The binder in this study covered a mostly helical face of the sensor histidine kinase TmoS from Candidatus Brocadiales. That surface has a hydrophobic patch of phenylalanine, leucine and cysteine, with a row of acidic side chains along one edge and a loop tyrosine off to the side. The binder, an 80-residue miniprotein, lay across it with two helices.

Target sequence: MSKKIMIIEDDQSFHDLYTELLEDTDYKITCTYDGVEAMKKLEEDKPDLIILDMLLDLMAGDTFFRLIRNMPEYVDIPIIVVSGYPEQAYVILKDMDKSLTFLNKTEVCEKLIGKINSRIG

Starting binder: DEELEREEAEIRAEIATFIEQATEVYGTLYEQRVRRRRAEGQGDKELEARQLAQARQKVQALAEYHERELQKFLAAARAQ

Modelled complex:
């Protein structure tokens, strides 16, 4: 019944922040710390939305994105891409899929919940 | 050079705004939890002080994250 969000983020301080931002919502949250863990959890329990960090150590965010967009069972999952500072991450994925939602990590307190709600709320 | 200095200044302004917003998030949650506990007759000033310190530590961790990432960006740009 509750919509499910998967967070793919390697930094604990942002996991904590996302948890607090979403505390008053009905969303169920699955926290993953790299793309390998994310792929395993995706097969176990398909989320309704993914929050993806581009700078994952074990599997680059763009590699993860390419994998799931080539898998019919996951290709339609909405993705919000969250990026640190390199504008280049936006350029790379924006050219590949113009329907993606992008947020800078400095924007998450202001905009993240609204972007989630507009996609699956 | 001038372009990099302007870009750094813009990023630092965005970080400052974000830290203000994160401070408000954690501050609001702290205040709600204190108010709820006191309304239930369970106020505890030592616990409240610890929880405030924890909230401040979480905001500080976010500030440190952004400083590390900014320094990585600047180092890469200067080596270019």
């Amino acid at each position: 019944m509750s919509k499910k969000i998967m967070i793919i983020e390697d930094d604990q301080s942002f996991h904590d922040l996302y948890t607090e931002l979403l505390e008053d919502t009905d969303y169920k949250i699955t926290c993953t710390y790299d793309g390998v863990e994310a792929m395993k959890k995706l097969e176990e329990d398909k989320p309704d939305l993914i929050i993806l960090d581009m700078l994952l150590d074990l599997m680059a965010g763009d590699t993860f994105f390419r994998l799931i967009r080539n898998m019919p069972e996951y290709v339609d999952i909405p993705i919000i891409v969250v990026s640190g500072y390199p504008e280049q991450a936006y350029v790379i994925l924006k050219d590949m899929d113009k329907s993606l939602t992008f947020l800078n990590k400095t924007e998450v307190c202001e905009k993240l919940i609204g972007k989630i709600n507009s996609r699956i709320g | 050079d001038e372009e990099l200095e302007r870009e750094e200044a813009e990023i630092r302004a965005e970080i400052a705004t974000f830290i203000e917003q994160a401070t408000e998030v954690y501050g609001t949650l702290y205040e709600q939890r204190v108010r709820r506990r006191r309304a239930e007759g369970q106020g505890d000033k030592e616990l409240e002080a610890r929880q405030l310190a924890q909230a401040r530590q979480k905001v500080q961790a976010l500030a440190e994250y952004h400083e590390r990432e900014l320094q990585k960006f600047l180092a890469a740009a200067r080596a270019q």

All structures here were modeled, and every verdict on binding is a prediction drawn from those models, with nothing measured at the bench. Each variant made one swap in the baseline, the best design up to that point, and was compared with it.

## R33D

Arg33, on the binder's first helix, formed salt bridges with the target's Glu20 and Glu23. For this binder, swapping it for aspartate was predicted to hinder binding severely. The variant could not be placed on the target with confidence, and the baseline stood. The likely cause was the charge reversal, which removed the salt bridges and set a carboxylate opposite the glutamates.

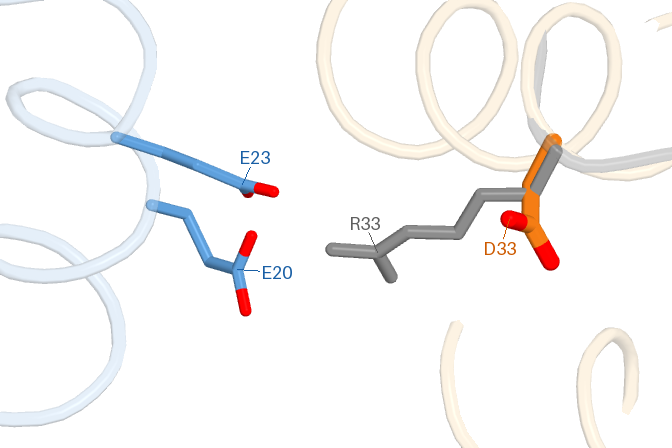
R33D near the target's Glu20 and Glu23, with the variant laid onto the earlier design's pose, the old side chain in gray, the new one in orange and target residues in blue. Only one of the repeated predictions is pictured each time, with dashes for its possible hydrogen bonds; some don't hold up in repeat predictions, and the text doesn't count them.

## A22V

Ala22, also on the first helix, only grazed the target's Cys109. With valine there, predicted affinity was badly compromised, and the swap was dropped. The valine reached both Leu17 and Cys109 on the target, but the binder's Glu14 lost touch with the target's Thr106. A branched side chain may have been too bulky for this spot, shifting the helix to make room.

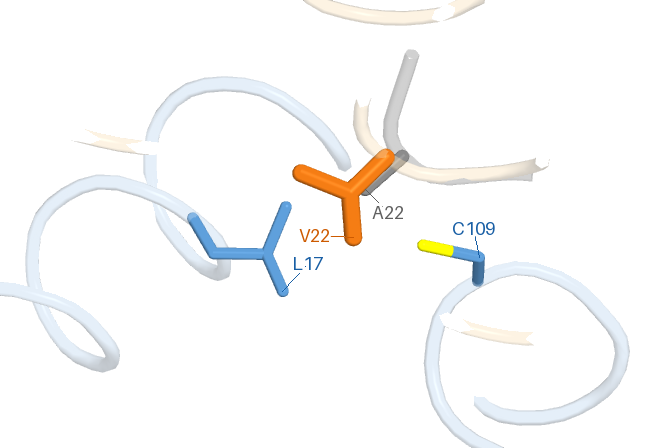
A22V beside the target's Leu17 and Cys109.

## E14K

The binder's Glu14 rested against the target's Thr106. Benchmarked against the baseline, the E14K variant ranked higher for predicted binding and became the new baseline. Lysine kept the Thr106 contact, and the binder's Phe73 picked up the target's Pro86. No new salt bridge appeared, so the contacts explain little of the gain. One possibility is that a positive charge sat more comfortably than a negative one near this acidic target.

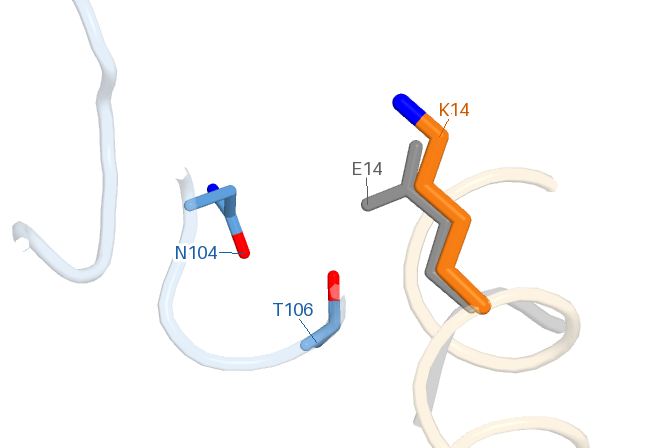
E14K with the target's Asn104 and Thr106.

## E69P

Glu69, on the binder's second helix, lay against the target's Leu56 and Tyr85. Introducing proline lowered predicted binding sharply, so glutamate stayed. The proline hardly reached Tyr85, and the changes spread to the first helix, where Ile11 and Ile15 lost the target's Tyr85 and Lys14 lost its Thr106. Proline cannot donate a backbone hydrogen bond, and it probably distorted the helix enough to unsettle this end of the interface.

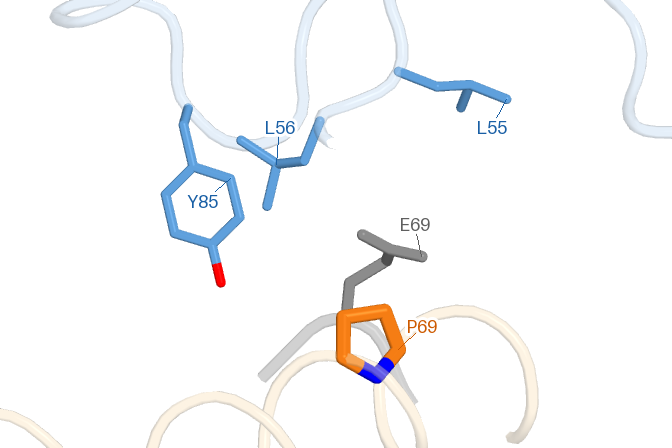
E69P near the target's Leu55, Leu56 and Tyr85.

## K14I

The binder's recently installed Lys14 leaned on the target's Thr106. Modeled engagement of the target waned steeply with isoleucine in its place, and lysine was kept. Isoleucine touched both Thr106 and Tyr85, but the binder's Ile15 lost Tyr85, and its His66 lost a hydrogen bond to Tyr85 along with contact to the target's Lys105. Glutamate and lysine are both flexible and slim near the backbone, so the stiff, branched isoleucine may have crowded its neighbors.

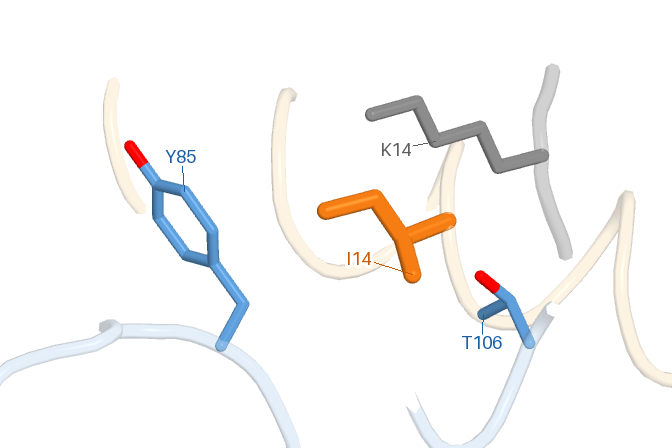
K14I with the target's Tyr85 and Thr106.

## A22G

This variant trimmed the binder's Ala22, with its faint contact to the target's Cys109, down to glycine. The swap was predicted to hurt binding greatly and was discarded. Glycine still skimmed Cys109, but on the second helix Tyr65, His66 and Phe73 lost contacts with the target's Leu55, Phe14 and Tyr85, respectively. Glycine tends to destabilize helices and may also have left a small void. Together with the valine result, this suggested a position that needs a small, helix-friendly residue.

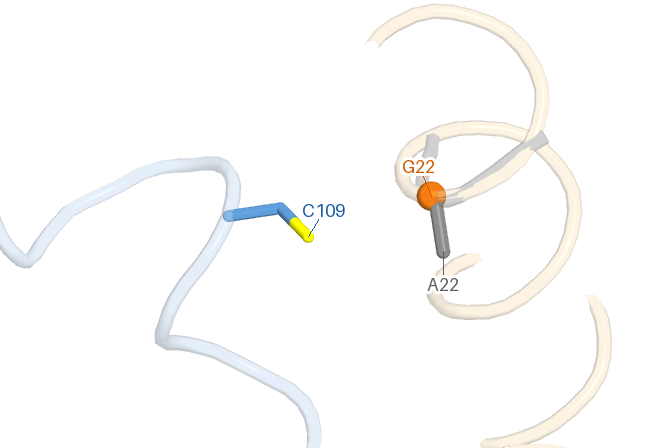
A22G beside the target's Cys109.

## A61D

Ala61, on the binder's second helix, brushed the target's Ser13. Aspartate there reduced the expected affinity and was not carried forward. It made the same marginal contact, so the contacts offer no clear explanation. A negative charge may have been unwelcome near the target's Asp11 and Asp16, and aspartate also favors helices less than alanine does.

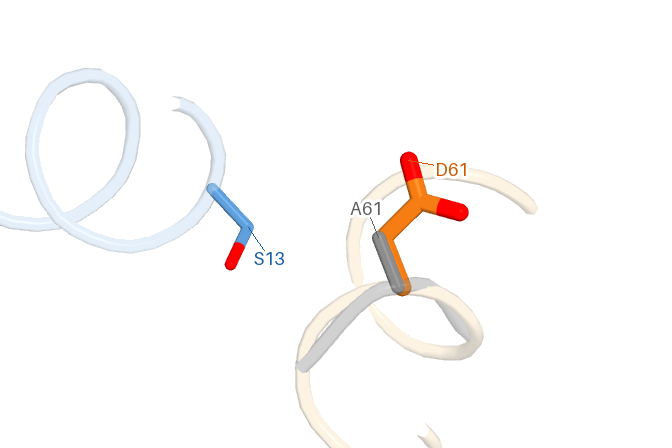
A61D beside the target's Ser13.

## K45E

Lys45, on the binder's second helix, had no consistent contact with the target. The K45E variant ranked about level with the baseline for predicted binding and did not replace it. Glutamate also stayed clear of the target, though the binder's Phe73 slipped off the target's Tyr85. This position was presumably too far from the interface for a charge reversal to matter.

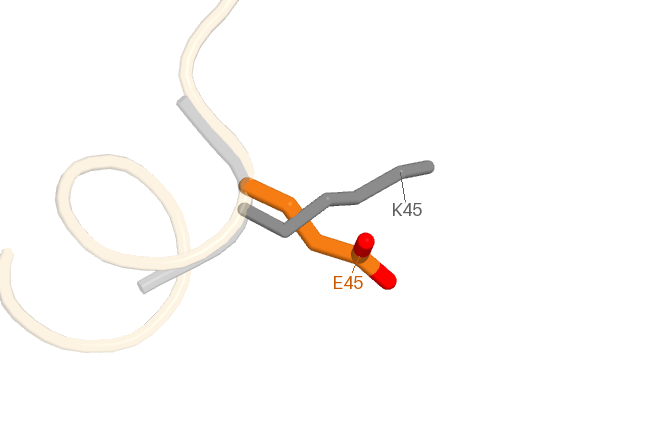
K45E, with no target residue close enough to be drawn.

## L29K

The binder's Leu29 lay against the target's Glu20, a greasy side chain facing an acidic one. Introducing lysine raised predicted binding, and this variant, which also carried E14K, became the baseline. Lys29 formed salt bridges with the target's Glu23 and Asp24 and a hydrogen bond to the backbone of Glu20. Elsewhere, the binder's Val25 gained the target's Cys109, while its Tyr65 lost the target's Leu55. The improvement most likely came from giving the acidic edge a charged partner long enough to reach it.

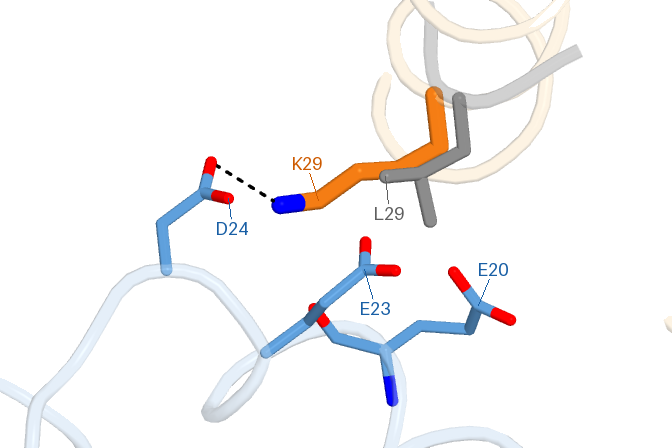
L29K facing the target's Glu20, Glu23 and Asp24.

## K29R

Next, arginine replaced the binder's Lys29, which had paired with the target's Glu23 and Asp24 and bonded to the Glu20 backbone. Predicted engagement persisted essentially unchanged, and lysine remained. Arginine kept the backbone hydrogen bond, bridged to Glu20 and Asp24, and lay against Glu23. Meanwhile the binder's Arg33 lost its bridge to Glu23, and its Val25 lost the target's Cys109. Either long, positive side chain seemed to serve, with the acidic partners shared out differently.

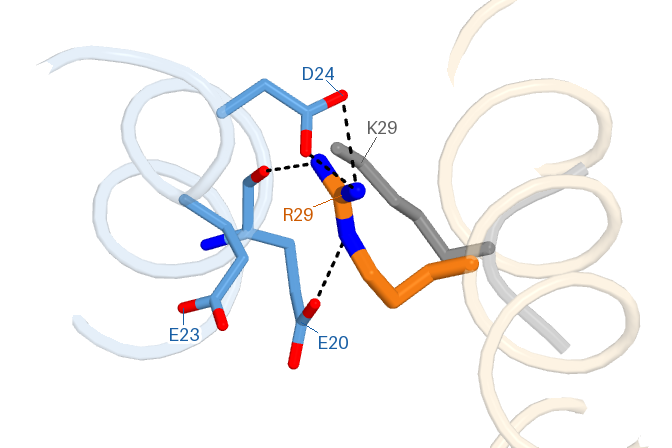
K29R facing the target's Glu20, Glu23 and Asp24.

## K58Y

Lys58, on the binder's second helix, sat against the target's Asp16. For this binder, tyrosine was predicted to hinder binding, and the baseline held. The ring scarcely met Asp16, and the binder's Val25 lost the target's Cys109. A flexible, positive side chain was probably a better neighbor for the aspartate than a bulky, neutral one, even though the baseline showed no salt bridge there.

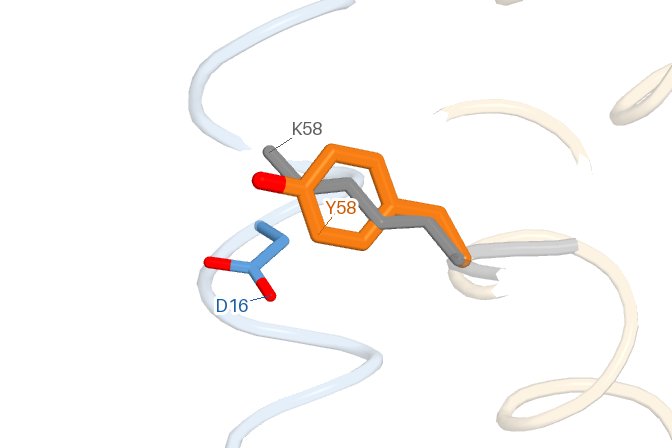
K58Y beside the target's Asp16.

## R68H

The binder's Arg68 formed a salt bridge with the target's Asp11. Predicted affinity was largely unaltered by R68H, and arginine was retained. The shorter histidine made no lasting contact with the target, so the bridge vanished at little apparent cost. It may have been exposed to water, where ion pairs often contribute little.

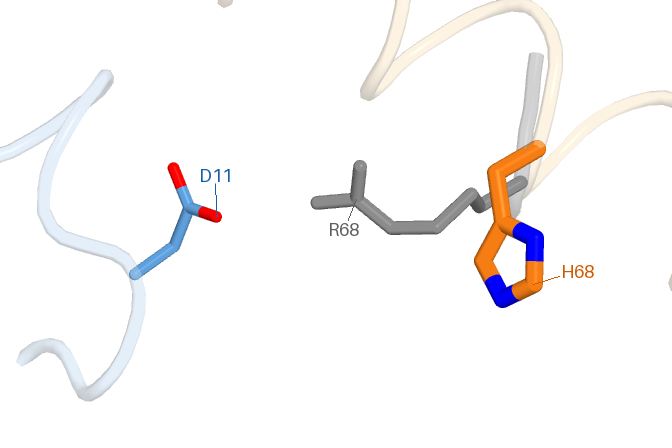
R68H near the target's Asp11.

## Y26D

Tyr26, on the binder's first helix, nestled against the target's Leu17 and Glu20 and hydrogen-bonded to the backbone of Asp16 and Leu17. Set against the baseline, Y26D ranked far lower for predicted binding and was dropped. Modeling found no reliable arrangement for the complex. Aspartate lacks the ring and the reach of tyrosine, and it brought a negative charge toward Asp16 and Glu20. Lost packing, lost hydrogen bonds and repulsion could all have contributed.

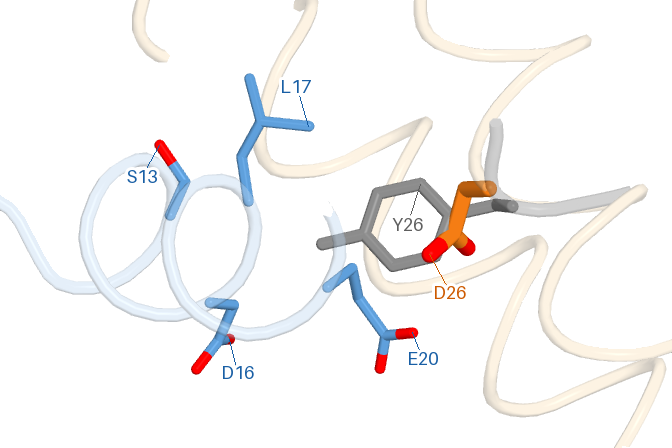
Y26D, laid onto the earlier design's pose, with the target's Ser13, Asp16, Leu17 and Glu20.

## I11M

The binder's Ile11 touched the target's Tyr85. Introducing methionine left predicted binding about intact, and the baseline was unchanged. Methionine only skimmed the tyrosine, while the binder's Glu69 lost Tyr85 and its Val25 lost the target's Cys109. Close packing at this outlying position appeared to count for little.

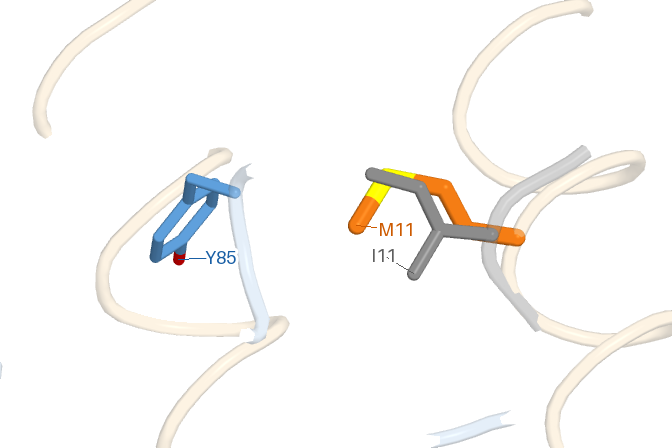
I11M beside the target's Tyr85.

## L62Q

Leu62, on the binder's second helix, was tucked against the target's Ser13, Phe14 and Leu17. Modeled engagement waned with glutamine there, so leucine stayed. Glutamine still touched Ser13 and Phe14 and added hydrogen bonds to Ser13, including its backbone, but it gave up Leu17. The binder's Val25, Lys29 and His66 also lost interactions. The new hydrogen bonds probably could not repay the cost of placing a polar amide on the hydrophobic patch.

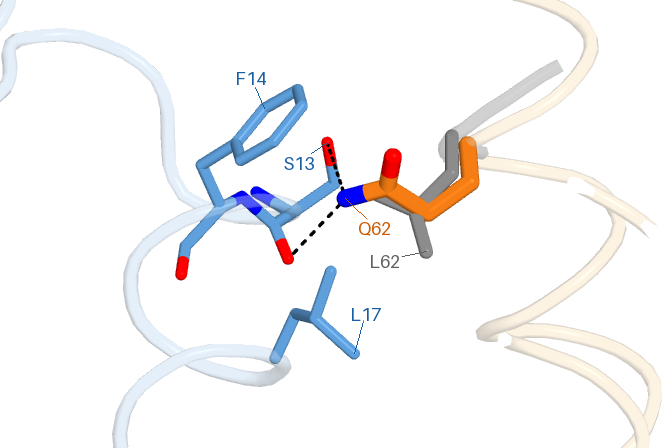
L62Q with the target's Ser13, Phe14 and Leu17.

## H66F

The binder's His66 rested against the target's Phe14 and Lys105. Phenylalanine was predicted to be roughly neutral for binding and was not adopted. It kept those contacts and added the target's Thr106, while the binder's Ile11 and Glu69 both lost the target's Tyr85. Either ring seemed to fit, and the gains and losses may have canceled.

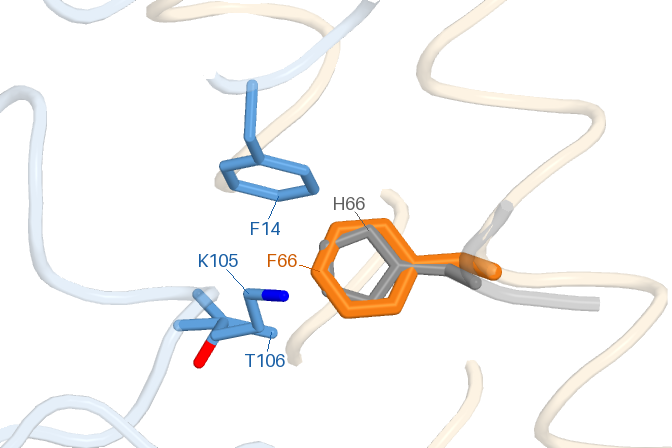
H66F with the target's Phe14, Lys105 and Thr106.

## The final design

The best design was E14K+L29K. Its modeled interface was confident, and it ranked far above the starting binder for predicted binding.

Final binder: DEELEREEAEIRAKIATFIEQATEVYGTKYEQRVRRRRAEGQGDKELEARQLAQARQKVQALAEYHERELQKFLAAARAQ

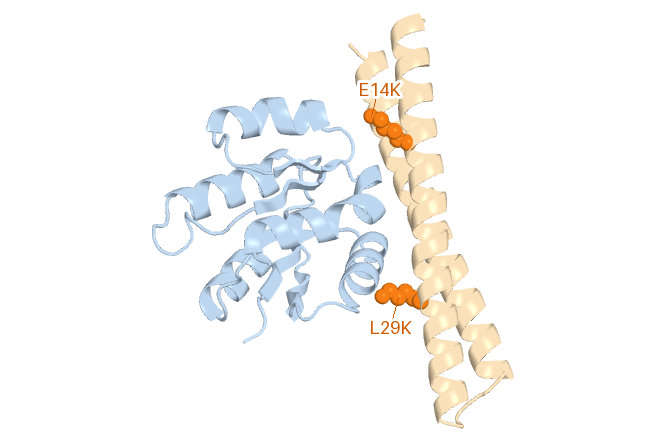
The whole final complex, with the target in pale blue, the binder in pale orange and the side chains that differ from the start as orange spheres.

## What this target wants

The predictions favored long, positive side chains along the target's acidic edge. That meant Arg33 on the binder opposite Glu20 and Glu23, lysine or arginine at binder position 29 toward Glu20, Glu23 and Asp24, and the binder's Lys58 beside Asp16. Lysine was also the best residue tried at binder position 14, by the target's Thr106, for less obvious reasons.

Around the target's Phe14 and Leu17, the models favored the binder's hydrophobic Leu62, its Tyr26 with a ring and backbone-directed hydrogen bonds, and a small alanine at position 22. The binder's Phe18, Val25 and Tyr65 also covered the hydrophobic patch but were never varied. Binder position 66 accepted either ring tested, and positions 11, 45 and 68 tolerated their swaps.

The predictions argued against aspartate near the acidic edge, a polar residue at binder position 62, tyrosine at 58, branched side chains at 14 and 22, and glycine or proline at the helical positions where they were tried. Extra contacts from a new side chain did not guarantee better predicted binding, especially when other parts of the interface loosened.